Substitutions in a minibinder against methylated-DNA--protein-cysteine methyltransferase

The target is methylated-DNA--protein-cysteine methyltransferase from Chitinophagaceae.

Target sequence: MKKPNIQQQTPLDIQSGIPSDVPSDIPTGTPSYTHSIITPVGALTIIGDAQAINELTFKEELPVTHGPLPDTFRLCIEELEAYFAGSLQQFTFPIAQPGTAFQQTVWQQLTMIPYATTISYMQLAKRINNPKSIRAVGTTNGKNRIAIVVPCHRVIGSDGSLTGYAGGIWRKKWLLEHEIKQKFGSLELF

Starting binder: MPELDFDADPADAPILEADNPQIAALAVVMRYLNAGASRPFDFIVNGRRYRLALEVDGGENFAVMRPVDTGEPVLRLRLPPDYRPR

The predicted pose of the binder on its target:
């Protein structure tokens, strides 16, 4: 299926298999920023640096924003606003979240699920060539820290992986309804 | 959710188990529309049989999901005029 601008899903070179290899006492010199925006699904907190957005999570409180935000945040905010307005179906800003090699594989496959499309946990497990890993796939889907942009809301099933959605089921339903309405048309549920 | 074959015999309706039947319904209609399906499609959610079909009402096209037992819609989606089934 045609995915416009796949690079927005993997814009930075994540060092293969070594996010845990960054020792805690290495001076990074890279400041980390926090900013929140209000969305139709509640407050969304953005954490990242000049290189990438690292976290995009639903929180009930708005953190203090430090100074001028780097361009990664400007682009992230603009694209999120466009997504909620219905004018953007693919994100282009760089993302990087820490995780094991298995987790990175799962999250990478999530980014390939098209807008207004869903897959099952079994289909996701098959896509990583490990159908015996359905439970680990579901757990990893629920541990995604970059909501919406890594589209864990597009994976569905009747198992406990729905309880692992960080934003809760009402946000998952809202996001699915939003995408279907923007792609196809007005929706009523009874 | 199993892979859905929108050309399958109605006797082979897929069986879905869902904690949230509305999310299951959204998933089915998304796959139906993304596949460009046009034939009525039966599926079973939590033991109840549903039919998803394209309908015309007031000159407009809809995708409508109805339980077979009651016929009362549970999901109705107004399609754009340029929707083109395969």

All structures and binding effects here come from computation, not from measurement.

1. Q: Is leucine in place of the binder's Asn34 deleterious to binding? A: Yes, it is predicted to be severely deleterious. From the first helix, Asn34 hydrogen-bonds to the target's Thr117, Lys183 and Ala116 backbone, and rests against its Phe184. With leucine, the binder cannot be placed reliably, probably because a hydrocarbon side chain makes none of those bonds. The starting design remains the baseline.

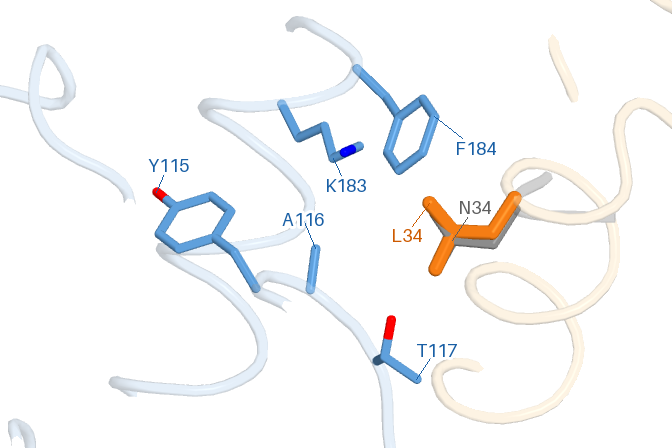
Leucine (orange) in place of Asn34 (gray), with target residues including Ala116, Thr117 and Lys183 (blue). Each close-up shows one of several predicted models, with close polar atoms joined by dashes; only those that persist from model to model count as bonds in the text.

2. Q: With glutamate in place of Leu26, tyrosine in place of Arg31 and isoleucine in place of Pro80, does the binder become less sticky? A: Yes, much less sticky in the prediction, so the baseline stands. Leu26 lies against target Glu177, and glutamate puts a like charge there. Tyr31 trades arginine's hydrogen bonds to target Thr118 and Gln123 for packing and a bond to the Thr118 backbone, while Ile80 adds a backbone bond to target Phe184. Binder Gln22 also loses target Lys173. Repulsion is a plausible culprit, though it is not tested alone.

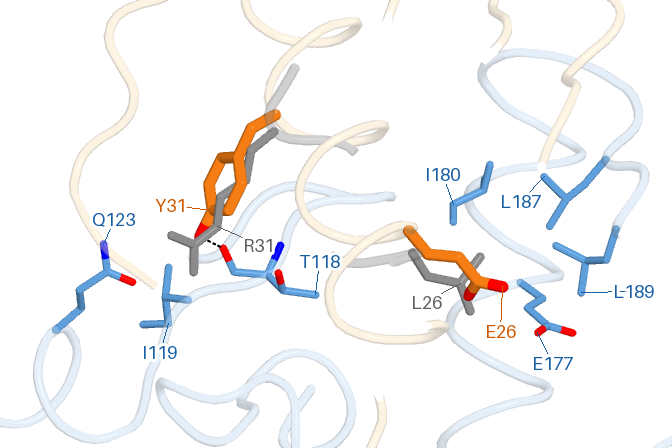
Glutamate in place of Leu26 and tyrosine in place of Arg31, with target Thr118, Gln123 and Glu177.

3. Q: With lysine in place of Val74, valine in place of Arg78 and tryptophan in place of Leu79, would the binder lose grip? A: Yes, its predicted grip would loosen greatly, and none is kept. In the binder's fourth strand, Val74 and Arg78 pair backbone to backbone with target Phe190 and Ser186, while Leu79 only grazes target Phe184. No dependable complex emerges. The new side chains may disturb the strand, but the contacts cannot say which is responsible.

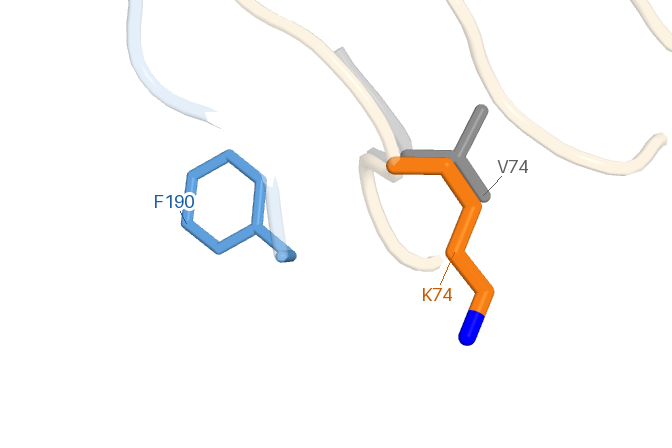
Lysine in place of Val74, with target Phe190.

4. Q: Do tyrosine in place of Gln22, arginine in place of Pro73 and glutamate in place of Leu75 help, hurt or make no difference? A: They hurt predicted binding badly and are dropped. In the baseline, Gln22 hydrogen-bonds to target Lys173, Pro73 touches target Phe190, and Leu75 nestles against target Leu187 and Leu189. The variant's position is uncertain. A charge beside those leucines could be costly, although the other substitutions may contribute.

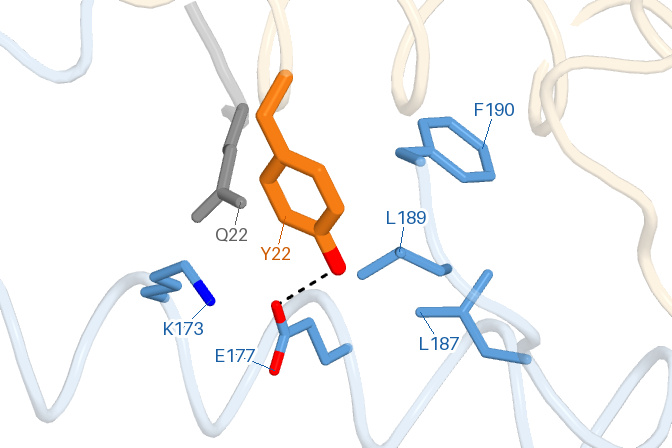
Tyrosine in place of Gln22, with target Lys173, Glu177 and Leu189.

5. Q: Is arginine in place of Gln22, by itself, deleterious? A: Yes, strongly so by prediction, and glutamine stays. Arginine reaches target Leu189 and bonds to the backbone of target Phe190, but replaces the hydrogen bond to target Lys173 with a close approach of positive charges. That repulsion probably outweighs the new contacts.

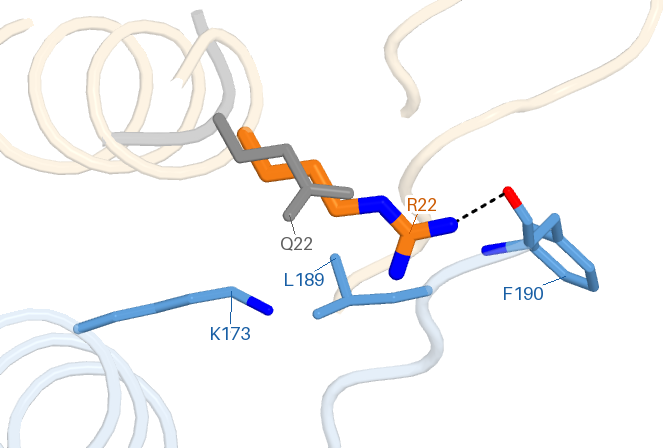
Arginine in place of Gln22, with target Lys173, Leu189 and Phe190.

6. Q: With aspartate in place of Asn34, does the binder become less sticky? A: Yes, it is computed to be far less sticky, so asparagine stays. Aspartate merely touches target Thr117, losing asparagine's hydrogen bonds and its contact with target Phe184. Binder Gln22 also loses its bond to target Lys173. Neither aspartate nor leucine offers a side-chain hydrogen-bond donor, which suggests that this site needs the amide.

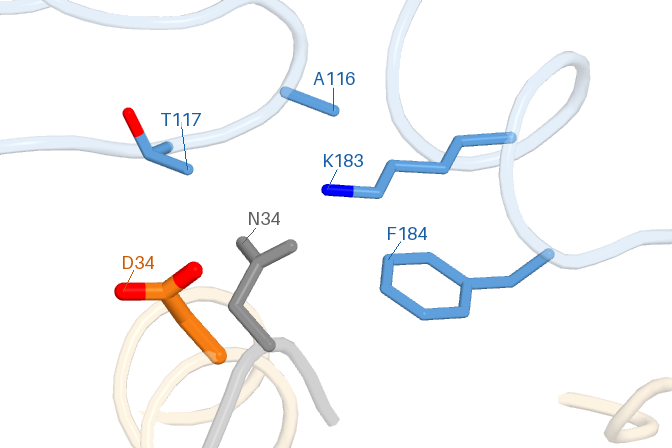
Aspartate in place of Asn34, with target Ala116, Thr117, Lys183 and Phe184.

7. Q: With glutamine in place of Arg31, would the binder lose grip? A: No, its modelled grip would tighten, and this variant becomes the baseline. This helix position keeps its hydrogen bond to target Thr118 and gives up the one to target Gln123, while binder Ile23 gains contact with target Lys172. A shorter, uncharged side chain may let the helix settle better, though the contacts do not fully explain the gain.

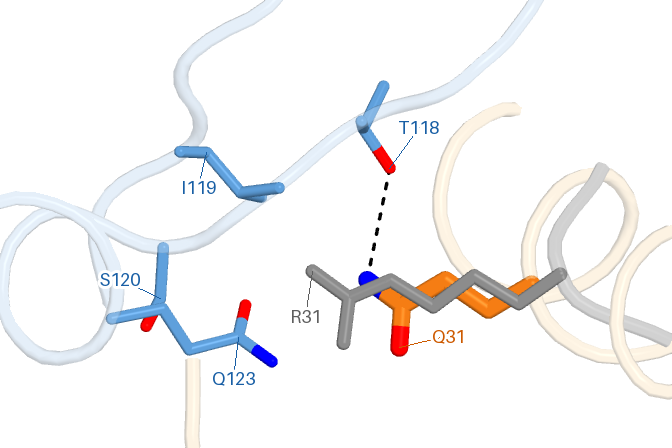
Glutamine in place of Arg31, with target Thr118 and Gln123.

8. Q: How does phenylalanine in place of Pro80 rate: helpful, harmful or neutral? A: It helps predicted binding and joins the baseline. Proline in this loop rests only on target Phe184. Phenylalanine spreads along the target from Gln182 to Gly185 and forms a backbone hydrogen bond with Phe184. Binder Leu77 and Tyr83 also gain contacts. Either the broader surface or the backbone NH, which proline lacks, could account for the benefit.

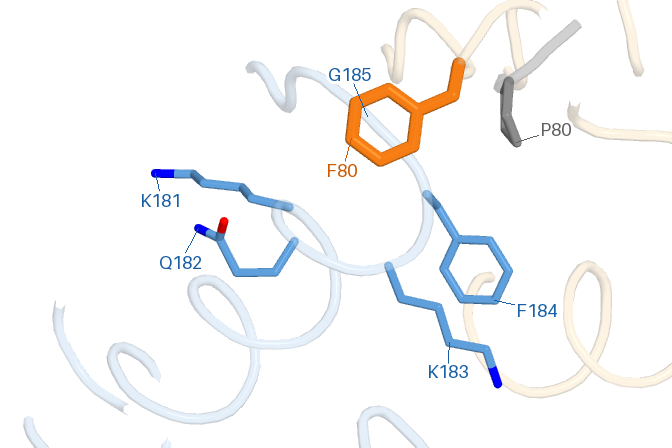
Phenylalanine in place of Pro80, with target Lys181 through Gly185.

9. Q: Are asparagine in place of Leu33, arginine in place of Val74 and phenylalanine in place of Leu79 deleterious together? A: Yes, predicted binding falls sharply, and the baseline holds. Leu33 normally covers target Phe184, Leu79 brushes the same residue, and Val74 pairs with the backbone of target Phe190. The variant finds no convincing placement. Lost hydrophobic packing is one possible cause, and a disturbed strand is another.

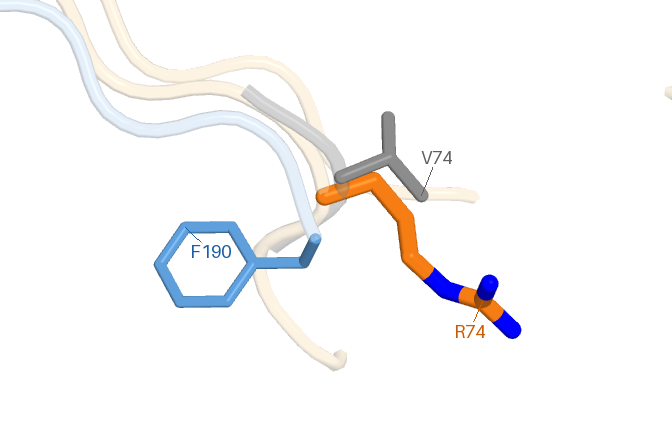
Arginine in place of Val74, overlaid on the baseline's pose, with target Phe190.

10. Q: With aspartate in place of Asn20, does the binder become less sticky? A: No, it is predicted to be about equally sticky, and the baseline is unchanged. Asn20, in a loop, skims target Gly160, Leu162 and Ile169, whereas aspartate forms a salt bridge with target Lys173. The cost of stripping water from the charges may cancel their attraction.

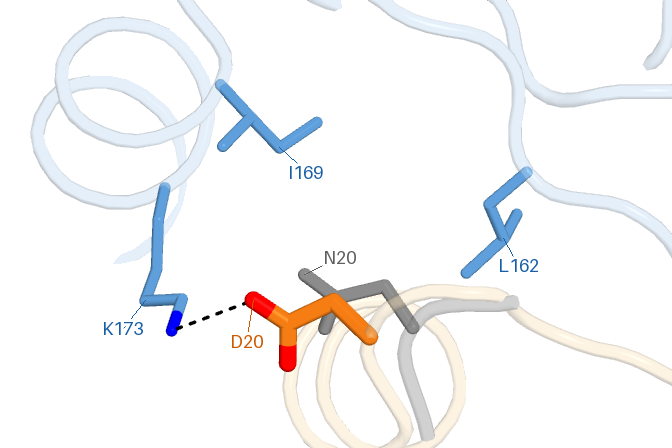
Aspartate in place of Asn20, with target Leu162, Ile169 and Lys173.

11. Q: With isoleucine in place of Leu16, aspartate in place of Asn20 and isoleucine in place of Ala24, would the binder lose grip? A: No, its grip is expected to tighten, and all three enter the baseline. Ile16 just reaches target Ser158, where leucine had no steady contact, and Asp20 again bridges to target Lys173. Ala24 hardly met the target, but Ile24 presses on Ser158. Binder Glu17 and Asp19 gain backbone bonds to that serine as binder Met1 lets go of it. Since Asp20 alone is neutral, one or both isoleucines probably matter, perhaps in concert with it.

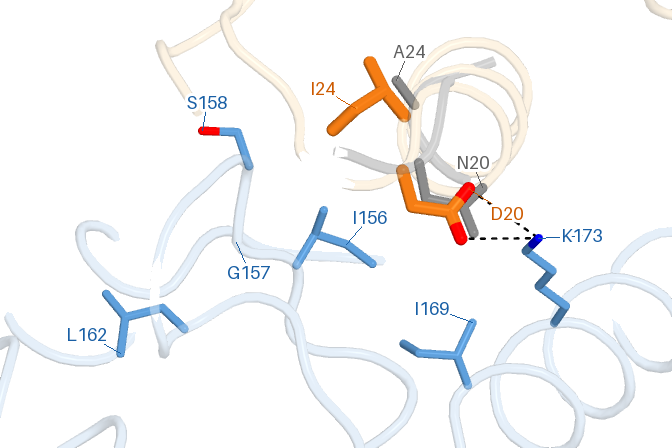
Aspartate in place of Asn20 and isoleucine in place of Ala24, with target Ser158 and Lys173.

12. Q: Does leucine in place of Phe80 help, hurt or leave things even? A: It is roughly neutral in the prediction, so phenylalanine stays. Leucine gives up target Gln182 and Lys183 but keeps the packing against target Phe184 and Gly185, along with the backbone bond. Those shared features, more than the aromatic ring, seem to explain the advantage over proline.

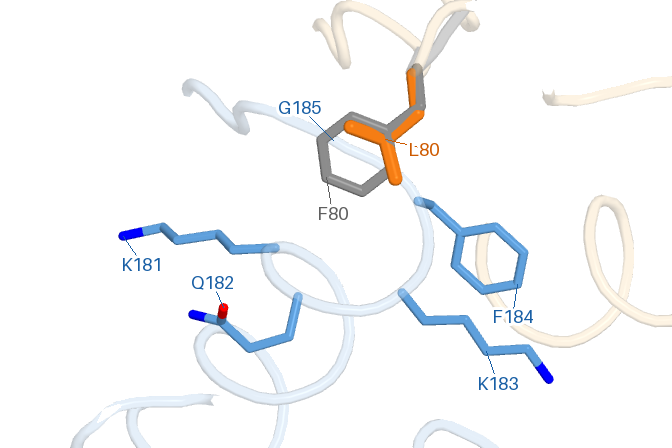
Leucine in place of Phe80, with target Lys181 through Gly185.

13. Q: Are serine in place of Asp20, alanine in place of Gln22 and histidine in place of Phe80 deleterious? A: Yes, computed binding weakens, and none is kept. Target Lys173 loses both its salt bridge from Asp20 and its hydrogen bond from Gln22, and binder Asp19 parts from target Thr163. His80 keeps the backbone bond to target Phe184 and bonds to the backbone of target Gln182. The losses around Lys173 look the likelier cause, but are not isolated.

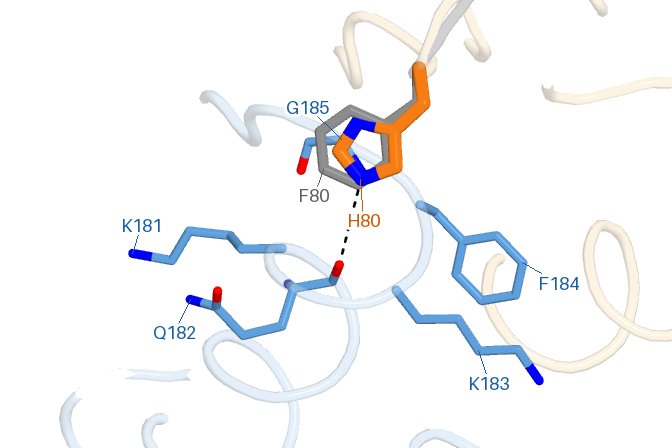
Histidine in place of Phe80, with target Gln182, Phe184 and Gly185.

14. Q: With proline in place of Leu77, does the binder become less sticky? A: Yes, far less sticky as modelled, so leucine stays. Leu77 contacts target Ile180 and the stretch from Phe184 to Leu187, of which proline retains only Leu187. Binder Asp19 also loses target Asp159 and Thr163. Beyond the lost packing, proline's constrained backbone probably suits the strand poorly.

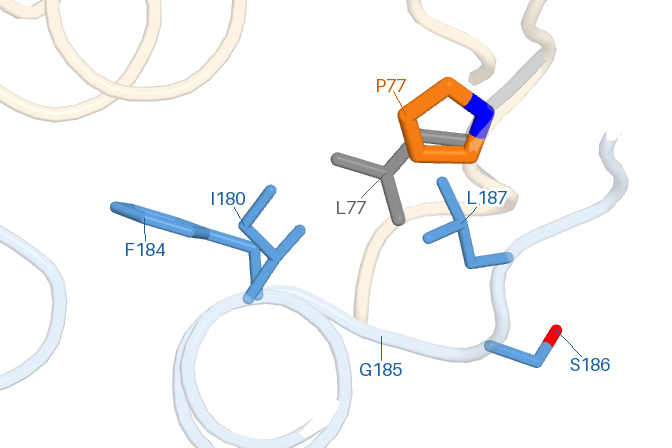
Proline in place of Leu77, with target Ile180, Phe184 and Leu187.

15. Q: With aspartate in place of Glu17, leucine in place of Ala27 and phenylalanine in place of Leu75, would the binder lose grip? A: Yes, its predicted grip would loosen, and the baseline stands. Asp17 loses the backbone bond to target Ser158, and binder Asp19 loses its bonds to target Ser158 and Thr163. Leu27 touches target Ile156, as alanine does. Phe75 keeps target Leu187 but exchanges Leu189 for Phe190, which also meets the binder's helix. The loop's losses may outweigh that new packing, though no single substitution can be blamed.

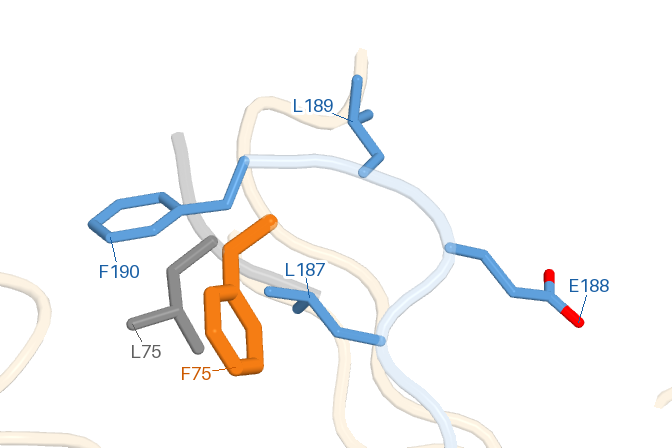
Phenylalanine in place of Leu75, with target Leu187 through Phe190.

The best design overall carries Ile16, Asp20, Ile24, Gln31 and Phe80. Its interface is modelled with confidence, and it is predicted to bind far better than the start.

Final binder: MPELDFDADPADAPIIEADDPQIIALAVVMQYLNAGASRPFDFIVNGRRYRLALEVDGGENFAVMRPVDTGEPVLRLRLFPDYRPR

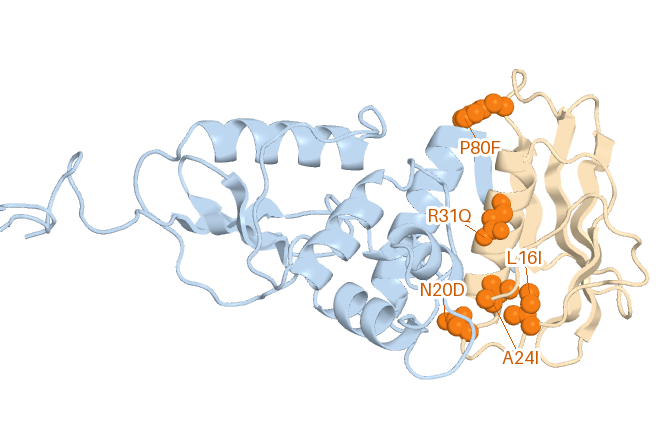
The final complex, with the target pale blue, the binder pale orange and side chains that differ from the start as orange spheres.

For this target, the predictions favor a binder strand whose backbone at positions 74, 76 and 78 pairs with target Phe190, Glu188 and Ser186, with leucines at 75 and 77 covering the adjoining hydrophobic surface. Binder position 80 does well with phenylalanine or leucine, which supply both packing and a backbone bond to target Phe184. On the binder's helix, they favor neutral amides at 22, 31 and especially 34, alongside the hydrophobic Leu26, Met30 and Leu33. Isoleucines at 16 and 24 with aspartate at 20 are favored as a set. They disfavor proline at 77 or 80, loss of the amide at 34 and a positive charge beside target Lys173. Less certainly, since the evidence comes from combined substitutions, they also warn against negative charges facing target Glu177, Leu187 or Leu189.